The target was a DUF4440 domain-containing protein from Actinomycetes, or possibly a single domain of that protein. The site lay on the helices near its N-terminus and extended onto neighbouring strands and loops, offering a mixture of charged and nonpolar side chains. The binder was a nanobody, numbered here sequentially along the chain. All structures were predicted, and all judgements of binding were computed from them rather than measured.

Target sequence: MSTDILSTVLDTWKAAVDAHEPERVAELFTEDAIFQGLHPYSVGRAGVAAYYDAQPRGMTADYRIVETRRLAEDVVLGYAGVEFAFTDRPTLPVHLSVVARRTGDRWLIAHYQVSRL

Starting nanobody: QVQLQESGGGLVQAGGSLRLSCAASGSISSINSMGWYRQAPGKQREFVAISYGSSTLEAGSVKGRFTISRDNAKNTVYLQMNSLEPEDTAVYYCNVLAGRGAYWGQGTQVTVSA

Backbone model:
Amino acid sequence: MSTDILSTVLDTWKAAVDAHEPERVAELFTEDAIFQGLHPYSVGRAGVAAYYDAQPRGMTADYRIVETRRLAEDVVLGYAGVEFAFTDRPTLPVHLSVVARRTGDRWLIAHYQVSRL
Amino acid sequence: QVQLQESGGGLVQAGGSLRLSCAASGSISSINSMGWYRQAPGKQREFVAISYGSSTLEAGSVKGRFTISRDNAKNTVYLQMNSLEPEDTAVYYCNVLAGRGAYWGQGTQVTVSA
Repeated sequence: MSTDILSTVLDTWKAAVDAHEPERVAELFTEDAIFQGLHPYSVGRAGVAAYYDAQPRGMTADYRIVETRRLAEDVVLGYAGVEFAFTDRPTLPVHLSVVARRTGDRWLIAHYQVSRL
Repeated sequence: QVQLQESGGGLVQAGGSLRLSCAASGSISSINSMGWYRQAPGKQREFVAISYGSSTLEAGSVKGRFTISRDNAKNTVYLQMNSLEPEDTAVYYCNVLAGRGAYWGQGTQVTVSA
């Protein structure tokens, strides 16, 4: 089920984010992934790793999938609410649009973009 | 297509250890990841650990106590569970993401007594 595919990818993403392991987060992305957190976008794994490395330690993510679409046999689109919690500032709610693509034997994030609620 | 069989659950005293196994069989052409989830009574299923590519991750609540490992020749993933606490009591589910989709085992009960 496409929701299970997306949940597995996002649970792994959450675990790596919560652990402050930016290289592990980056491994979940394709080599050419378009990534936009709340800063200017980047392309590729190096930008993903740099973004999450720059986040404060203790930041955690909780997500809830709102919508899922199977756009192709090897492409899943997800739309999720995400809350980033911090030790020293208010929780930040965003919405996340994510596209996971099967590349070889891996389901990887090809596109990740957040927006404020 | 893919069948998953968990084993190694049981009853153990707090502070004890268990080793869970999950063997994958069937049409296994490519495996993206193998991992573990758990569901305690009255709670939602939660992520425990995953082996993906050459990497592993354990959830923060079990990090340092639980270790995931994988034997690719046997298509089997293991969860070594040390320093068990009553809060670890749950049904543990194997999860496999393979090229055609996501697959779940039927679960194995782990009960940790005080």

Each step made one mutation in the baseline, the best design up to that point. Mutated positions always belong to the nanobody.

## Step 1: Leu57Ile

The Leu57Ile variant was predicted to bind more strongly than the starting design. In CDR2, leucine had rested against the target's Thr12, Ala15, Ala16 and Arg24, whereas isoleucine touched only the two alanines. Its shape may have suited this shallow helical patch, although the contacts alone did not explain the gain. The mutation was carried forward.

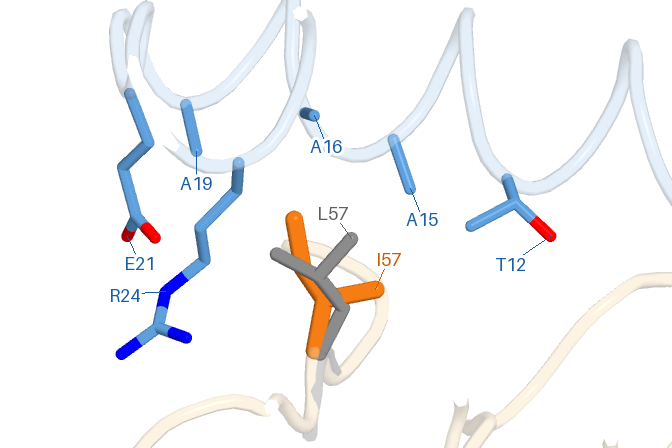
Leu57Ile beside target Thr12, Ala15, Ala16 and Arg24, with the old side chain in gray, the new one in orange and target residues in blue. Throughout, dashed lines are the polar contacts of just the one model drawn; the description keeps to bonds found in a majority of the models.

## Step 2: Thr56His

Taking on Thr56His brought a large loss of predicted binding. This CDR2 threonine had only grazed the target's Arg24, to which the histidine's backbone now hydrogen-bonded. Elsewhere, nanobody Asn32 gained a bond to the backbone of target Trp107, while Ile57 left target Ala16. These shifts offered no clear explanation for so large a decline.

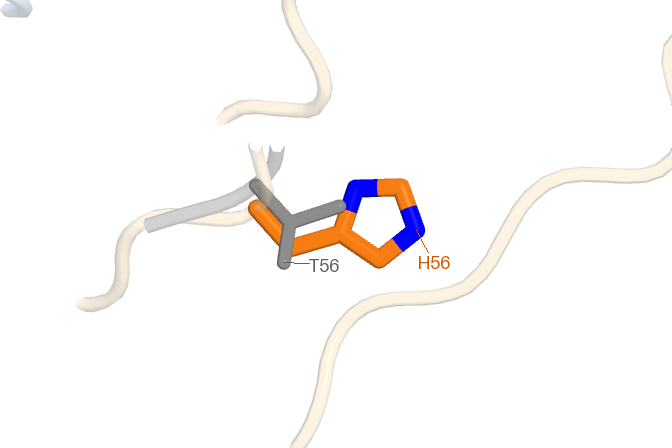
Thr56His, with no target residue near enough to be drawn.

## Step 3: Arg100Ala

For Arg100Ala, the computed verdict was an improved binder. The CDR3 arginine had formed salt bridges with the target's Glu73 and Asp74, but also sat near its positively charged Arg102. Alanine retained the backbone hydrogen bond to target Arg70 and the packing on Glu73. Relief of repulsion plausibly outweighed the lost salt bridges and a lost contact between nanobody Ser30 and target Asp105. The baseline now carried Leu57Ile and Arg100Ala.

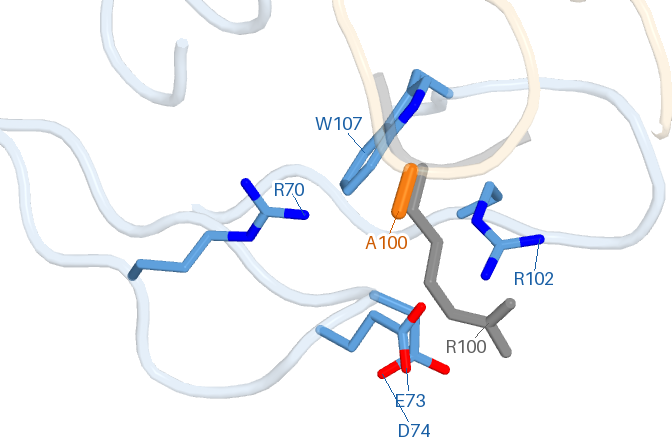
Arg100Ala among target Arg70, Glu73, Asp74 and Arg102.

## Step 4: Gly53Val

The Gly53Val mutation severely compromised predicted affinity. Glycine had brushed the target's Arg106, and valine found no stable partner. Despite new contacts from CDR1 and Ile57, nanobody Tyr52 and Ser55 both lost hydrogen bonds to target Arg24, and Ile57 left Ala16. CDR2 may have needed glycine's backbone freedom to sit properly.

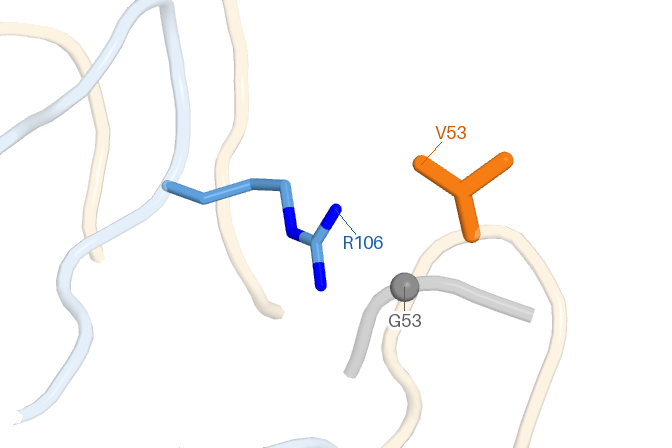
Gly53Val near target Arg106.

## Step 5: Tyr52Asp

Engineered into the baseline, Tyr52Asp greatly loosened modelled binding. The CDR2 tyrosine had lain against the target's Thr12 and Leu28 while hydrogen-bonding to the backbone of Arg24. Aspartate instead formed a salt bridge with target Arg106, and nanobody Gly99 lost its backbone bond to target Trp107. The new charge pair apparently could not replace the ring's reach and packing.

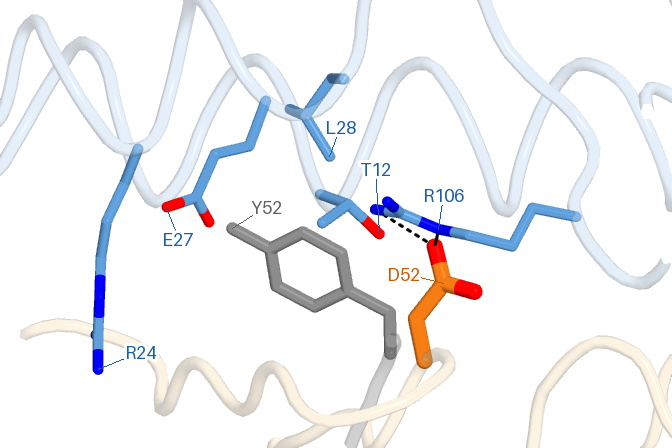
Tyr52Asp with target Thr12, Arg24, Leu28 and Arg106.

## Step 6: Asn95Ala

The prediction for Asn95Ala suggested poorer binding. Asparagine, at the base of CDR3, had hydrogen-bonded to the target's Thr8, whereas alanine made no lasting contact. Losing that bond probably accounted for the decline, even though nanobody Asn32 gained one to the backbone of target Asp105.

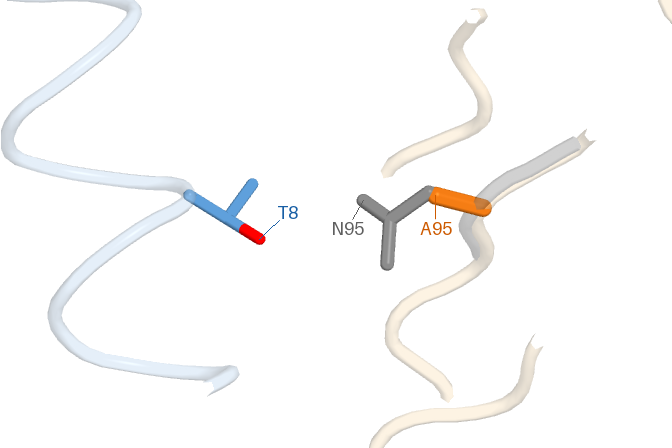
Asn95Ala facing target Thr8.

## Step 7: Ile57Leu

Binding of the Ile57Leu revertant was predicted to be on par with the baseline. Leucine touched the target's Thr12, Ala16 and Arg24 in place of the alanine pair, and nanobody Tyr52 lost its bond to the Arg24 backbone. Isoleucine's earlier advantage thus did not recur with Ala100 present, suggesting that it was modest or depended on context. Ile57 was retained.

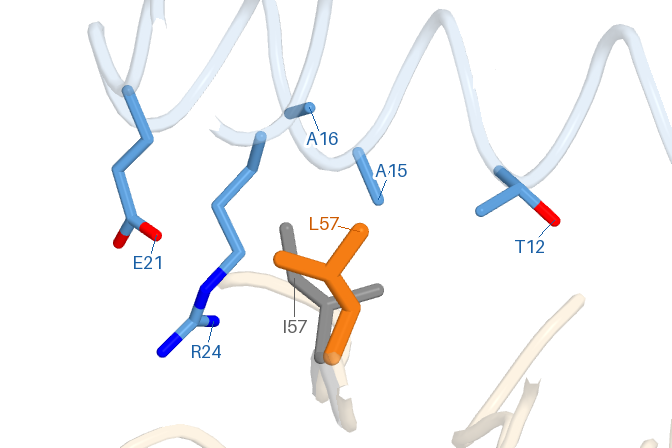
Ile57Leu beside target Thr12, Ala15, Ala16 and Arg24.

## Step 8: Ala102Asp

With Ala102Asp came a large loss of predicted binding. The CDR3 alanine had nestled against the target's Asp4, but the variant could not be placed on the target with confidence. Extra bulk in a close fit, perhaps aggravated by repulsion between the aspartates, was a possible cause.

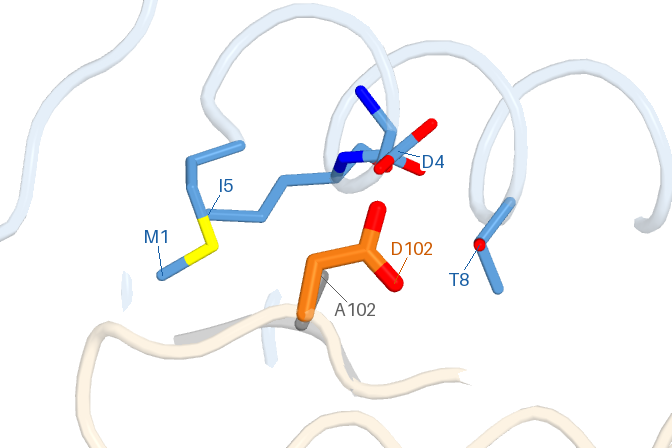
Ala102Asp laid onto the earlier design's pose, near target Met1, Asp4, Ile5 and Thr8.

## Step 9: Ser30Ile

Ser30Ile was computed to be an equivalent binder. In CDR1, isoleucine packed against the target's Asp105, which serine had scarcely reached. Nanobody Asn32 and Ile57 also gained contacts, but Tyr52 and Ser55 lost their bonds to target Arg24, and Ala102 left target Asp4. Gains and losses may have cancelled, and the baseline stood.

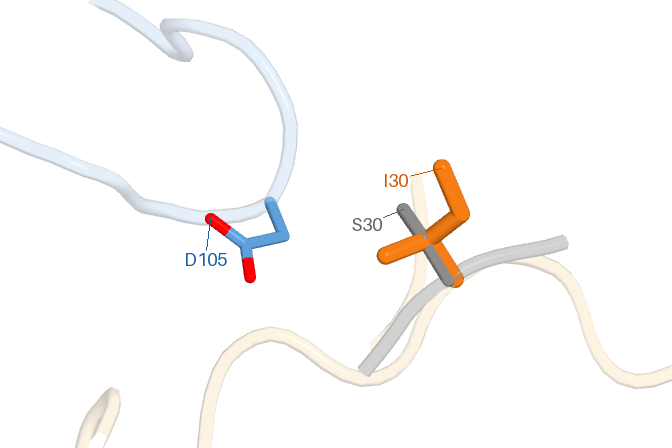
Ser30Ile next to target Asp105.

## Step 10: Ser30Thr

The Ser30Thr mutation left predicted affinity essentially intact. Threonine likewise made fuller contact with the target's Asp105, while nanobody Ala102 again parted from target Asp4. With polar and nonpolar replacements faring alike, position 30 appeared peripheral, and serine was kept.

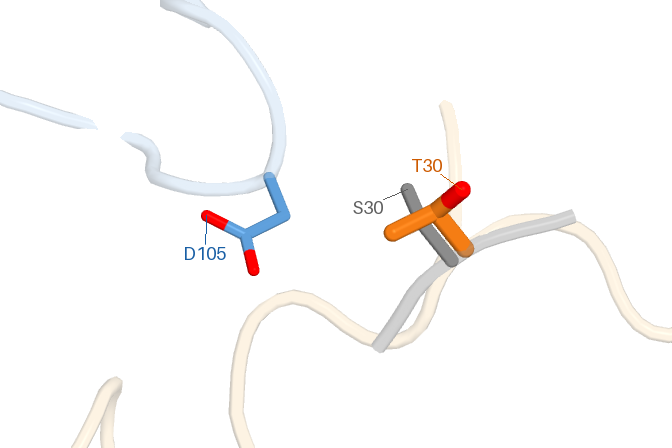
Ser30Thr next to target Asp105.

## Step 11: Ala102Tyr

Introducing Ala102Tyr sharply loosened modelled binding. As with aspartate, no reliable arrangement of the complex emerged, so the new contacts were unknown. Because tyrosine is neutral, charge could not explain both results. Limited room beside the target's Asp4, where alanine had fitted, was the simpler inference.

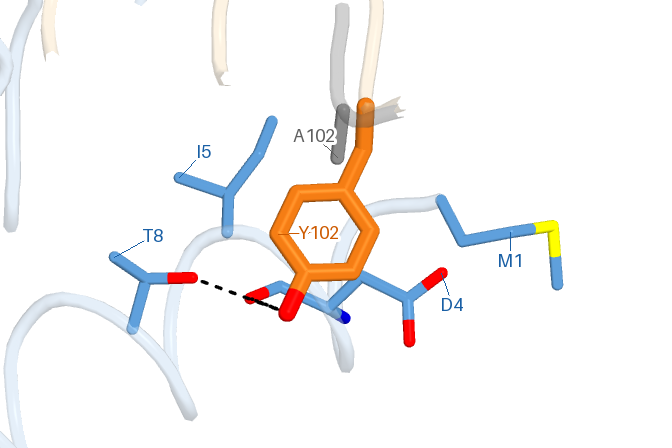
Ala102Tyr near target Met1, Asp4, Ile5 and Thr8.

## Step 12: Ile57Met

Modelling Ile57Met suggested unchanged binding. The flexible methionine kept both target alanines and added Thr12 and Arg24, but nanobody Tyr52 and Ser55 lost their hydrogen bonds to Arg24, and contacts around target Asp105 and Arg106 were reshuffled. The patch seemed to accept several aliphatic shapes without rewarding broader coverage, so isoleucine stayed.

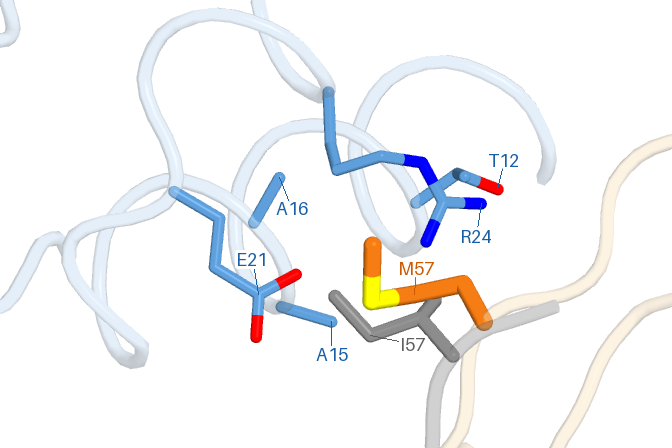
Ile57Met beside target Thr12, Ala15, Ala16 and Arg24.

## Step 13: Tyr52Thr

The Tyr52Thr variant was predicted to bind far more weakly than the baseline. Threonine merely skimmed the target's Arg106, forfeiting tyrosine's contacts with Thr12, Leu28 and Arg24, and nanobody Ile57 left Ala16. A hydroxyl on so short a side chain presumably could not reach the same place.

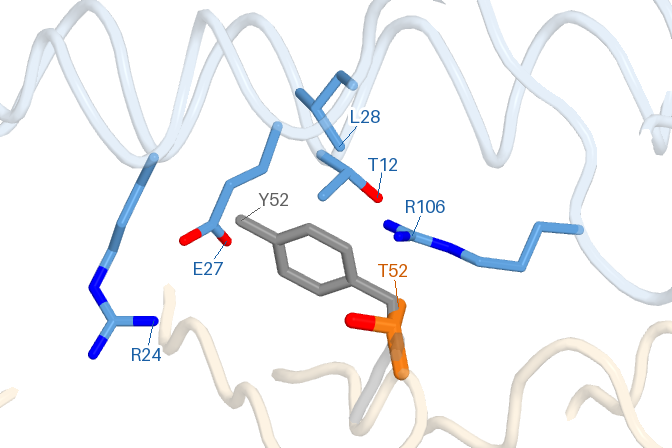
Tyr52Thr with target Thr12, Arg24, Leu28 and Arg106.

## Step 14: Tyr52Ile

Adopting Tyr52Ile also entailed a large loss of predicted binding. Isoleucine hardly reached the target's Trp107 and reproduced none of tyrosine's contacts, while nanobody Ser55 lost its bond to target Arg24 and Ile57 left Ala16. Charged, polar and aliphatic replacements had all fared badly, implying a need for tyrosine's long aromatic shape, perhaps with its hydroxyl.

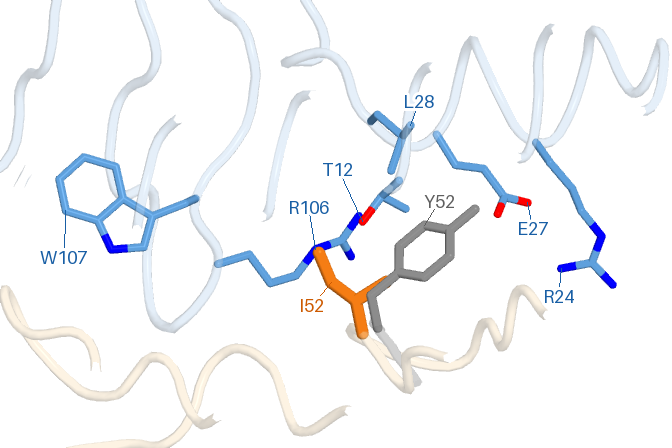
Tyr52Ile with target Thr12, Arg24, Leu28 and Trp107.

## Step 15: Thr56Trp

For Thr56Trp, the computed verdict was an equivalent binder. Tryptophan lay against the target's Arg24, which threonine had only grazed, and bonded to it through the backbone, while nanobody Ser55 lost its own bond to that residue. This looked like an even exchange, and threonine was retained. It also indicated that bulk alone could not explain the result with histidine.

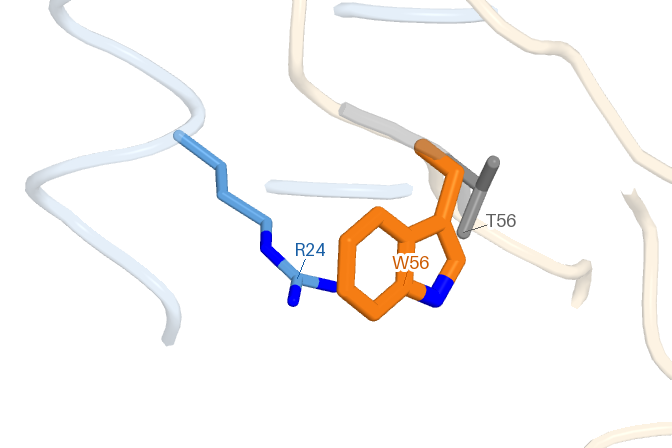
Thr56Trp against target Arg24.

## Step 16: Asn32Ile

The Asn32Ile mutation heavily compromised predicted affinity. Isoleucine preserved this CDR1 position's packing on the target's Asp105, Arg106 and Trp107, but could not supply asparagine's hydrogen bond to the Trp107 backbone. Nanobody Tyr52 also abandoned target Thr12, Leu28 and Arg24 for Arg106 and Trp107. The loss therefore probably reflected both the missing bond and the displaced tyrosine.

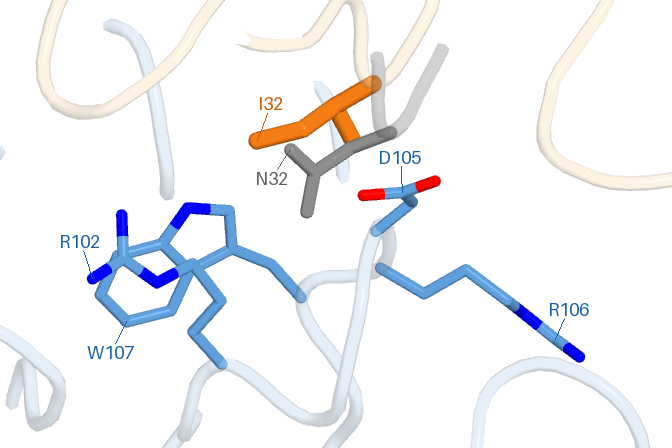
Asn32Ile against target Asp105, Arg106 and Trp107.

## Step 17: Leu97Met

Built into the baseline, Leu97Met greatly loosened modelled binding. Both side chains at this CDR3 position packed against the target's Ile5, Thr8 and Trp107, and the nanobody even gained contacts through Ser30 and Ile57. The contacts did not explain the result, though branched leucine may have filled the hydrophobic patch more snugly.

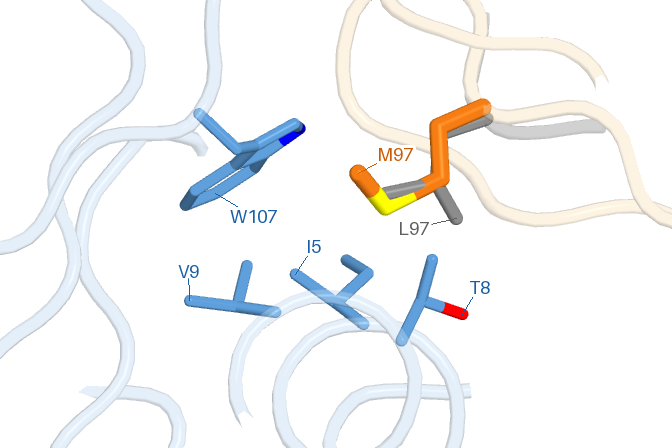
Leu97Met among target Ile5, Thr8, Val9 and Trp107.

## The final design and the target's preferences

The best design carried Leu57Ile and Arg100Ala. Its interface was modelled with confidence, and it was predicted to bind far better than the starting nanobody.

Final nanobody: QVQLQESGGGLVQAGGSLRLSCAASGSISSINSMGWYRQAPGKQREFVAISYGSSTIEAGSVKGRFTISRDNAKNTVYLQMNSLEPEDTAVYYCNVLAGAGAYWGQGTQVTVSA

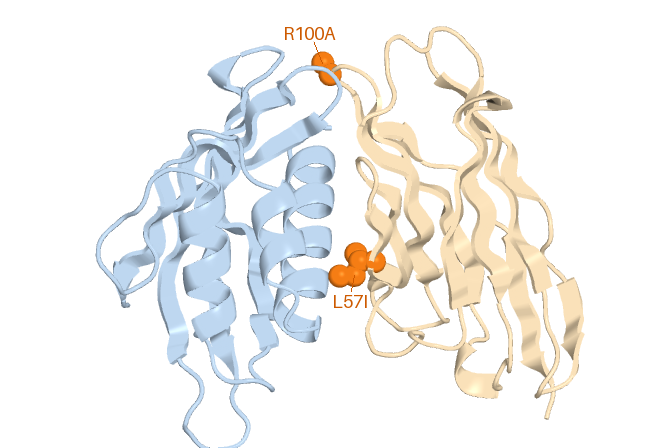
The final complex, with the target in pale blue, the nanobody in pale orange and the side chains that differ from the start as orange spheres.

The predictions favored a binder anchored by Tyr52 against target Thr12, Leu28 and the Arg24 backbone, and by Leu97 against target Ile5, Thr8 and Trp107. They also favored hydrogen-bonding asparagines at binder positions 32 and 95, directed at the target's Trp107 backbone and Thr8, respectively. Framework residues supported this core, though none was varied: Tyr37 and Phe47 met target Asp11, Lys63 paired with Glu21, and Trp104 bonded to Asp4.

Small side chains were preferred at binder Gly53, Ala100 and Ala102. Position 57 accepted isoleucine, leucine or methionine, position 30 was permissive, and position 56 tolerated tryptophan but not histidine. Overall, the predictions argued against placing positive charge near target Arg102, enlarging binder positions 53 or 102, and exchanging the anchoring side chains, even for ones as similar as methionine is to leucine.